Target, a bacterial HEPN domain-containing protein: MNEQLQKYARDTLKVGLAKLPEGHQMIFKRMYSHNNLELPMNDVVDSIECEKLDWAMEQVQRSLGKLR

Starting binder, a nanobody: EVQLVESGGGLVQPGGSLRLSCAASGRTITILNAAWFRQAPGQEREFVAGILIVIDNKLYADSVRGRFTNSRDNSKNTLYLQMNSLRAEDTAVYYCAAFIRVYDPSGSSYTSRYYWGQGTLVTVSS

In silico complex, binder last:
Amino acid sequence: MNEQLQKYARDTLKVGLAKLPEGHQMIFKRMYSHNNLELPMNDVVDSIECEKLDWAMEQVQRSLGKLR
Amino acid sequence: EVQLVESGGGLVQPGGSLRLSCAASGRTITILNAAWFRQAPGQEREFVAGILIVIDNKLYADSVRGRFTNSRDNSKNTLYLQMNSLRAEDTAVYYCAAFIRVYDPSGSSYTSRYYWGQGTLVTVSS
Repeated sequence: MNEQLQKYARDTLKVGLAKLPEGHQMIFKRMYSHNNLELPMNDVVDSIECEKLDWAMEQVQRSLGKLR
Repeated sequence: EVQLVESGGGLVQPGGSLRLSCAASGRTITILNAAWFRQAPGQEREFVAGILIVIDNKLYADSVRGRFTNSRDNSKNTLYLQMNSLRAEDTAVYYCAAFIRVYDPSGSSYTSRYYWGQGTLVTVSS
């Protein structure tokens, strides 16, 4: 995944996470923050390894689909 | 096999308009988000416009805001980029990228990843 696409993927994660209930956001942060729960969500998203972005995207998209 | 195919590029005068299409082909797919990128000769590929489909959230680069509109056809797995008020600096190869969920034939499992199109050339010149 090239750098411009990674940036877009991280930006879409940030938008999607902001639309989820606070409980879902906290679960996501616990999965990806390496126990740094004080980090702002945007910094957590920016720290996700490139290899994990597709799975993180799928998790958020799936959760957004369930809100309906 | 999943493929993205762009079309609609061509030669147009400044101030003109073009509509690009990006069609996803494949059995049992769902497009979750998509974006248009462009690349001029000697430059890095840059973001142009995006859509987060589940929540219908649209994003635009500042250089195209107000001139370009991206959209999709829910029934055809097709994304569009309407480009108005074209300028010489919009000359580039335009690529679509889409995050696509692909189900196996049983429908019980899937994988999701980004796919790229091959690009379509837009030339804005007198």

The site is mostly helical, with target residues Q4, L5, Y8, A9, T12, V15 and K19 in one stretch and D54, W55, M57, E58, Q61, R62 and L64 in another. Numbering is sequential along each chain, not by an antibody scheme. All structures and binding effects here are computed, not measured. Each mutant is made from, and compared with, the best design so far.

Q: Binder L59 (CDR2) grazes target Y8, and binder S112 (CDR3) hydrogen-bonds to target E58. Evaluate the effect of L59→R/S112→R on affinity.

A: Predicted affinity decreases sharply, and the starting design stays. No reliable binding arrangement emerges. Arginine could in principle pair with a glutamate, but may be too long for a spot that serine fits. Either mutation could be responsible.

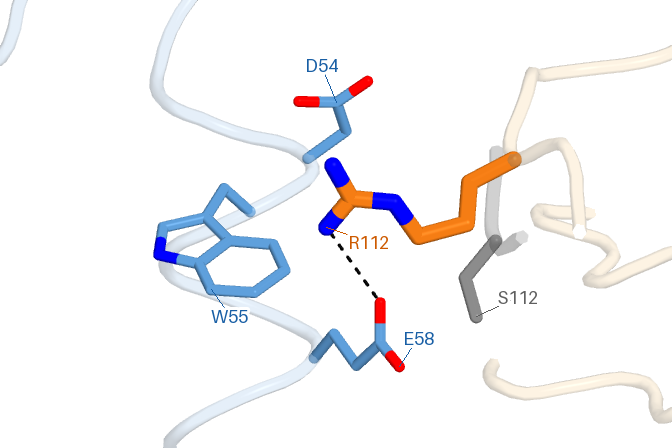
S112→R near target D54, W55 and E58, with the old side chain gray, the new one orange and the target's residues blue. Dashes in these pictures mark polar contacts in a single prediction; the text goes by what most predictions agree on, which may be fewer bonds.

Q: In CDR3, binder D104 has no lasting target contact, while Y110 hydrogen-bonds to target E58 and R62. Say whether D104→G/Y110→F raises binding.

A: It does in the prediction, and both mutations are kept. F110 rests against target E58 and R62, while G104 makes no contact. The tyrosine's hydrogen bonds seem dispensable, though the gain could come from glycine easing the loop's shape.

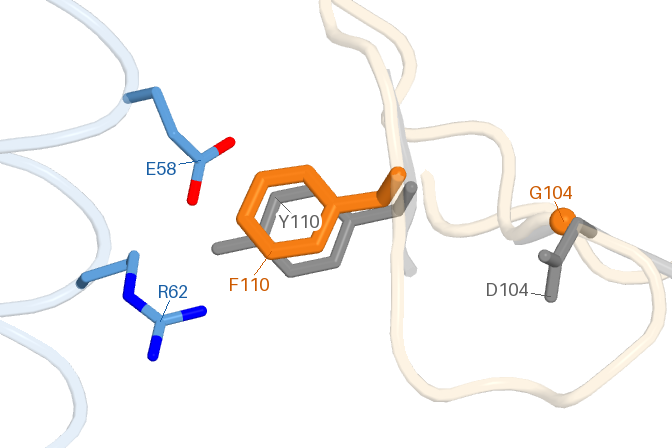
Y110→F and D104→G, with target E58 and R62.

Q: In CDR2, binder L52 only brushes target Y8, T12, V15, G16 and Q61, and binder V54 lies against target L64. Does L52→Q/V54→A make this a better binder?

A: Yes, a far better one by prediction, and both are kept. Q52 packs against target T12 and hydrogen-bonds to it, and A54 still reaches target L64. Binder N33, I55 and F99 gain contacts with target T12, V15 and E58, respectively. An amide suits threonine's hydroxyl, and the smaller alanine may let the loop settle closer.

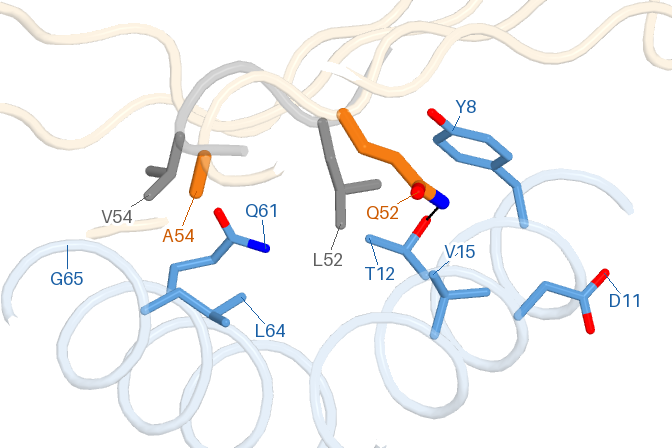
L52→Q and V54→A, with target residues including T12, V15 and L64.

Q: Binder N57 (CDR2) skims target V15, and binder S109 (CDR3) has no steady contact. Evaluate the effect of N57→R/S109→Y on affinity.

A: Predicted affinity increases, and both are carried forward. R57 lies along target V15 and forms a salt bridge with target D11, while binder L59 settles against target Y8. Y109 makes no firm contact, so arginine's reach and charge are the likelier cause.

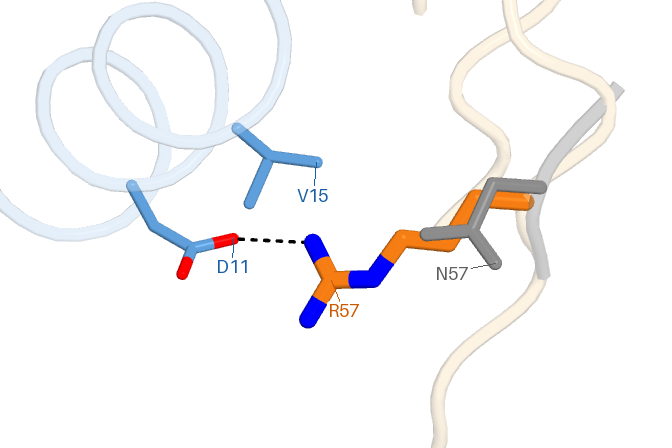
N57→R with target D11 and V15.

Q: Binder K58 (CDR2) makes no lasting contact with the target. Say whether K58→T raises binding.

A: It doesn't; predicted binding is about flat, and K58 stays. Threonine also makes no contact, which probably explains the indifference.

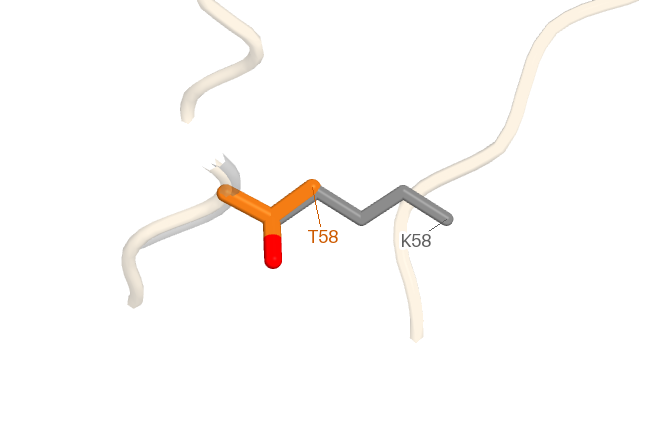
K58→T, with no target residue close enough to draw.

Q: Binder T111 (CDR3) has no steady hold on the target. Does T111→S make this a better binder?

A: Yes, it is predicted to, and the mutation is kept. S111 makes no contact itself, but binder Y109 now rests on target W55 and E58, while binder F110 leaves E58. Removing a methyl group may let the loop rearrange and present Y109.

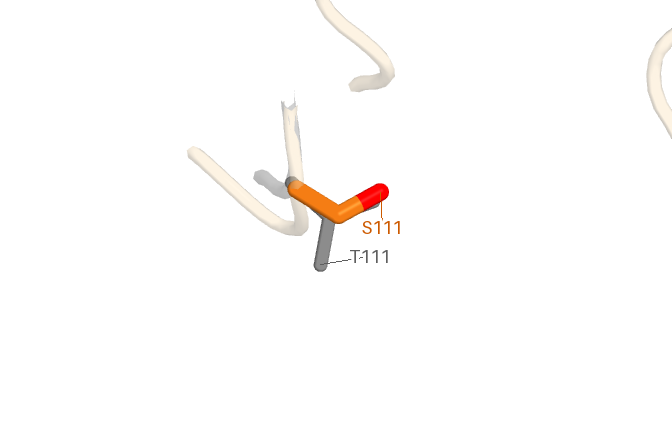
T111→S, with no target residue in drawing range.

Q: Binder Q52 hydrogen-bonds to target T12, and binder Y109 lies against target W55 and E58. Evaluate the effect of Q52→D/Y109→S on affinity.

A: Predicted affinity decreases, so neither is kept. D52 bonds to target Q61 instead, binder N33 also leaves T12, and S109 loses the ring's contacts. Binder F110 returns to target E58 and R62, evidently without compensating. Both new side chains may be too short for the old roles.

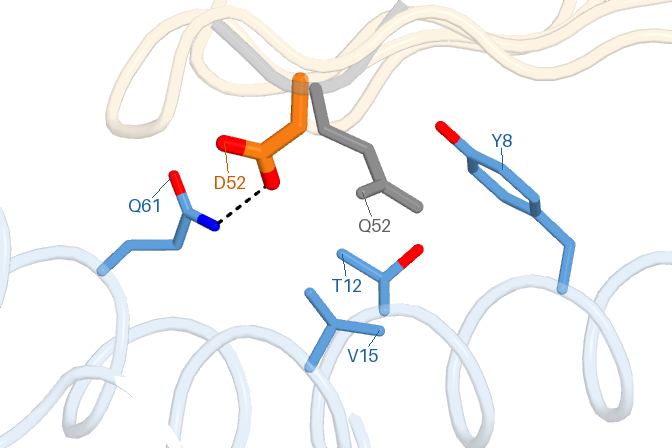
Q52→D with target Y8, T12, V15 and Q61.

Q: Binder A35 (CDR1) sits against target Y8. Binder R57 touches target V15, though its salt bridge is no longer seen. Say whether A35→I/R57→W raises binding.

A: It doesn't; it greatly lowers predicted binding, and both are dropped. The binder cannot be placed with confidence. Isoleucine may crowd target Y8, or the rigid tryptophan may not fit where flexible arginine does.

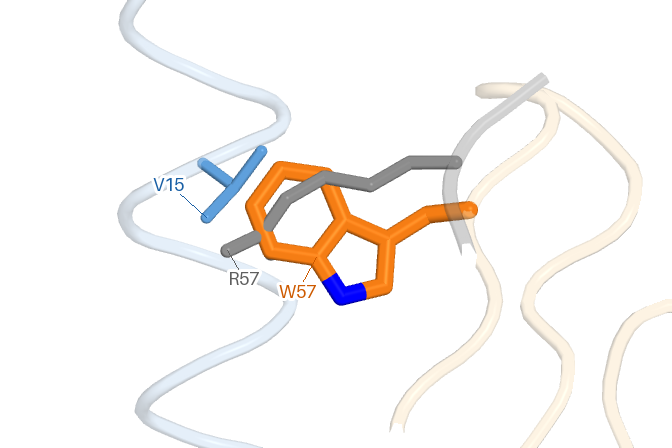
R57→W with target V15.

Q: Binder L59 rests on target Y8, and binder R101 (CDR3) forms a salt bridge with target E58. Does L59→N/R101→L make this a better binder?

A: No, a much worse one by prediction, and neither is kept. N59 only grazes Y8, L101 loses contact, and binder Q52 loses its bond to target T12. Binder Y109 gains a hydrogen bond to E58, but that probably cannot replace both a charge pair and hydrophobic packing.

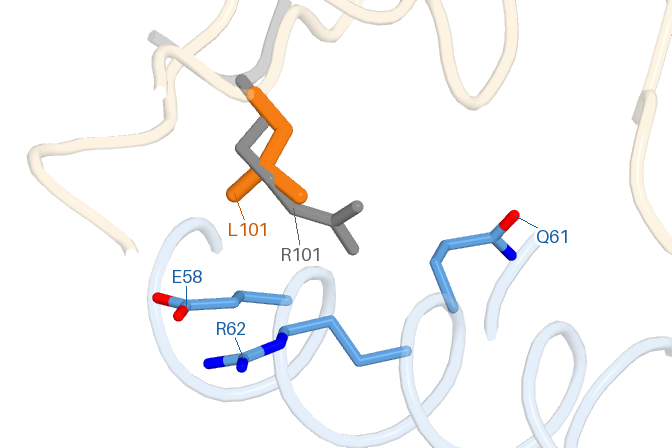
R101→L with target E58, Q61 and R62.

Q: Binder L32 (CDR1) leans on target Q61, and binder F99 (CDR3) covers target D54, M57 and E58. Evaluate the effect of L32→P/F99→I on affinity.

A: Predicted affinity falls steeply, and both are discarded. No dependable complex is found. Proline may distort CDR1, and isoleucine lacks the ring's broad face, but their effects cannot be separated.

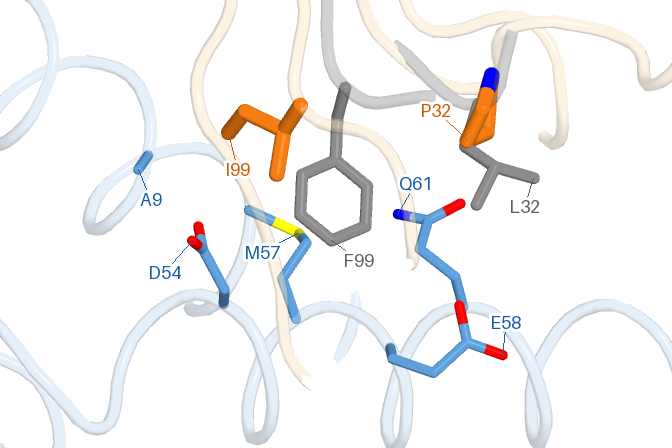
F99→I and L32→P, overlaid on target A9, D54, M57, E58 and Q61.

Q: In CDR2, binder G50 lightly touches target Y8, and the backbone of binder I51 hydrogen-bonds to it. Say whether G50→Y/I51→V raises binding.

A: It doesn't; predicted binding is far weaker, and neither is kept. The binder's placement becomes uncertain. Valine offers the same backbone, so the likelier culprit is a large ring filling the space glycine leaves for target Y8.

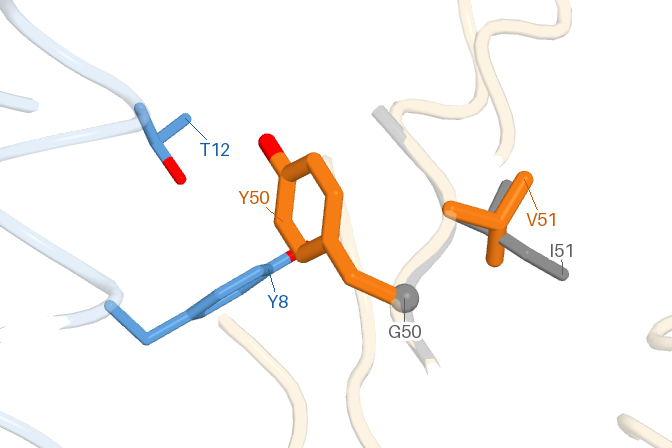
G50→Y and I51→V, overlaid on target Y8 and T12.

Q: Binder T30 (CDR1) has no regular target contact. Does T30→I make this a better binder?

A: No, it is predicted to be much the same, and T30 stays. Isoleucine makes no contact either, so its hydrophobic surface presumably goes unused.

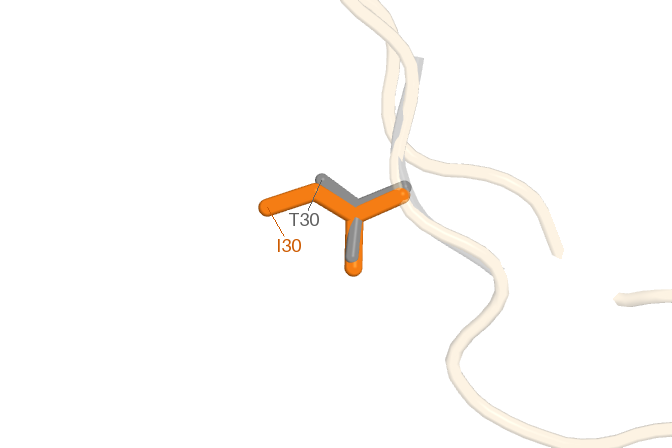
T30→I, with no target residue near enough to show.

Q: Binder L32 touches target Q61, and binder Q52 hydrogen-bonds to target T12. Evaluate the effect of L32→E/Q52→H on affinity.

A: Predicted affinity decreases greatly, and both are dropped. E32 and H52 touch the same partners, but the hydrogen bond is gone. That loss may matter, as may putting a negative charge near target E58.

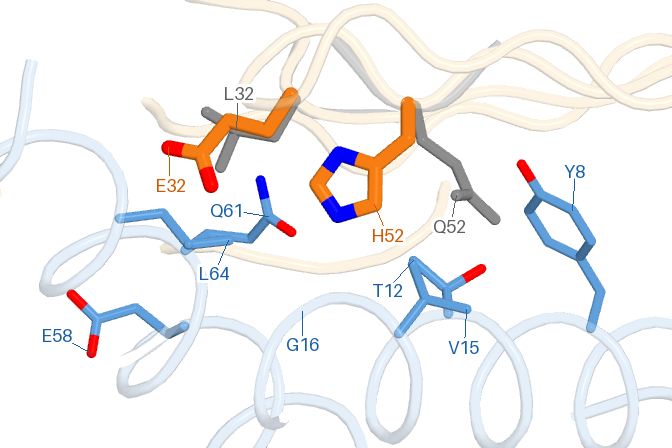
Q52→H and L32→E, with target residues including T12, E58 and Q61.

Q: Binder P105 (CDR3) makes no steady contact. Say whether P105→S raises binding.

A: It doesn't; computed binding hardly moves, and P105 stays. Serine also stays off the target, and proline's stiffness seems unimportant here.

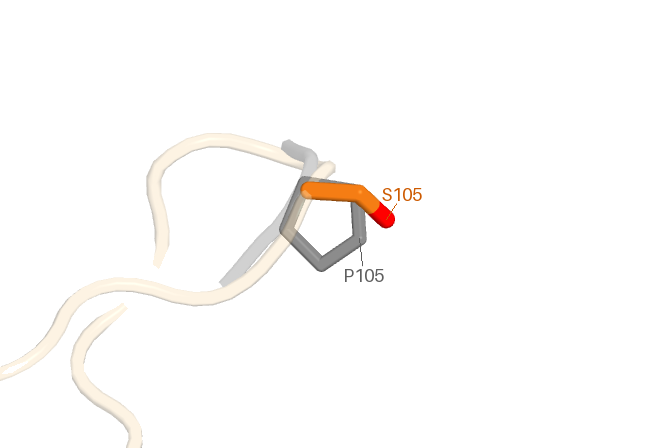
P105→S, with no target residue close enough to draw.

Q: In CDR3, binder R113 brushes target D54, and binder Y114 lies across target L5, A9 and M57. Does R113→G/Y114→G make this a better binder?

A: No, a far worse one by prediction, and neither is kept. G113 has no contact and G114 only grazes L5. The binder shifts: its L32 moves from target Q61 to D54, M57 and E58, and its F37 and A54 leave target L5 and L64. Losing the ring probably removes a hydrophobic anchor, and adjacent glycines may slacken the loop.

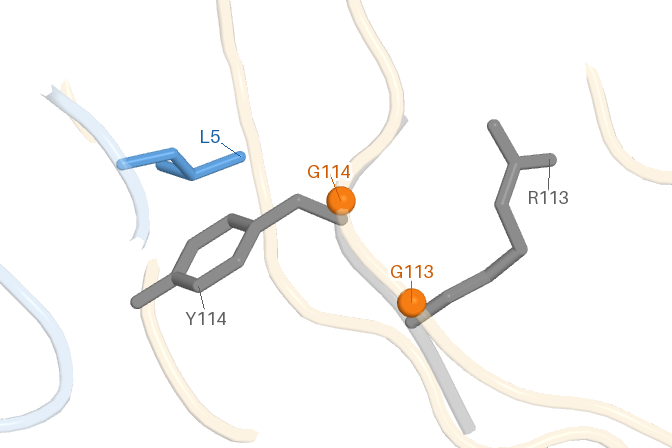
Y114→G and R113→G, overlaid near target L5.

Q: Binder F99 sits against target D54, M57 and E58. Evaluate the effect of F99→Y on affinity.

A: There is no discernible effect on predicted affinity, so F99 stays. Y99 still packs against target D54 and M57 and hydrogen-bonds to the backbone of D54 and E58, while binder Y114 reaches target M1. The new bonds may only repay the cost of taking the hydroxyl out of water.

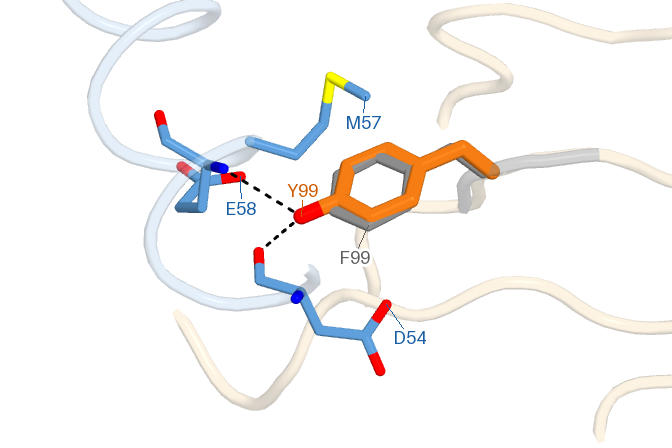
F99→Y with target D54, M57 and E58.

Q: Binder N33 (CDR1) touches target T12, and binder R113 skims target D54. Say whether N33→V/R113→K raises binding.

A: It doesn't; it lowers predicted binding sharply, and both are dropped. V33 moves to target Y8, A9 and M57, and K113 has no contact. The binder shifts, losing the backbone bond from its A34 to target Y8 and the contacts of its L32 and F37 with target Q61 and L5. Valine may pull CDR1 toward a more hydrophobic patch. However, both mutants that replace R113 shift, so that arginine may matter more than its light contact suggests.

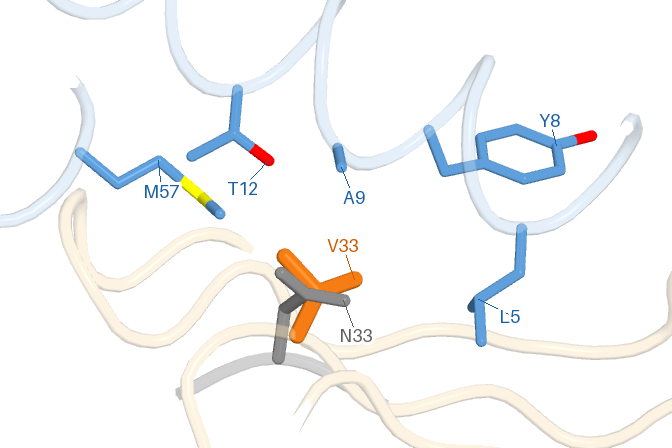
N33→V, overlaid near target L5, Y8, A9, T12 and M57.

The best design overall carries L52→Q/V54→A/N57→R/D104→G/S109→Y/Y110→F/T111→S. It has a confidently modelled interface and is predicted to bind far better than the start.

Final sequence: EVQLVESGGGLVQPGGSLRLSCAASGRTITILNAAWFRQAPGQEREFVAGIQIAIDRKLYADSVRGRFTNSRDNSKNTLYLQMNSLRAEDTAVYYCAAFIRVYGPSGSYFSSRYYWGQGTLVTVSS

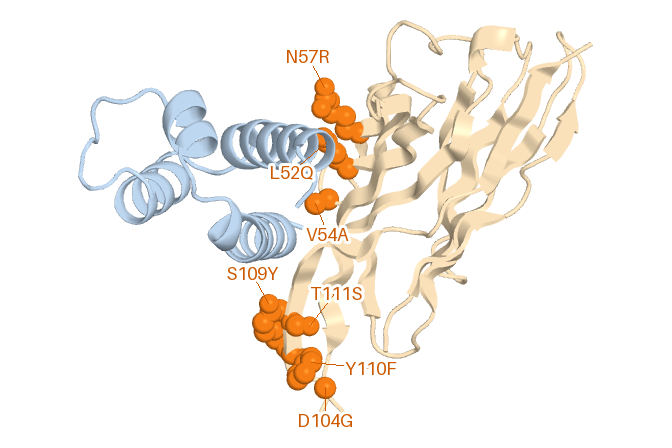
The final complex, with the target pale blue, the binder pale orange and side chains that differ from the start as orange spheres.

Most mutations came in pairs, so preferences at single positions are largely inferred. Around target Y8, the predictions favor small residues at binder 35 and 50, hydrophobic F47 and L59, and backbone hydrogen bonds from A34 and I51. Target L5 is covered by binder F37, A97, Y114 and W116. Target T12 appears to suit the neutral amides of binder N33 and Q52, while binder A54, I55 and R57 supply nonpolar contact across target V15, K19 and L64.

On the other stretch, the predictions favor binder L32 against target Q61 and an aromatic ring at binder 99 over target D54 and M57. Target E58 is met by the positive charge of binder R101, the small hydroxyl side chain of S112 and the ring of Y109, which also reaches target W55 once binder 111 is serine.

They argue against adding bulk beside target Y8 or at binder 112, giving up the bond to target T12 or the salt bridge to E58, putting proline or glutamate at binder 32, and replacing binder R113 or Y114. The mutations tried at binder 30, 58 and 105 offer no predicted gain.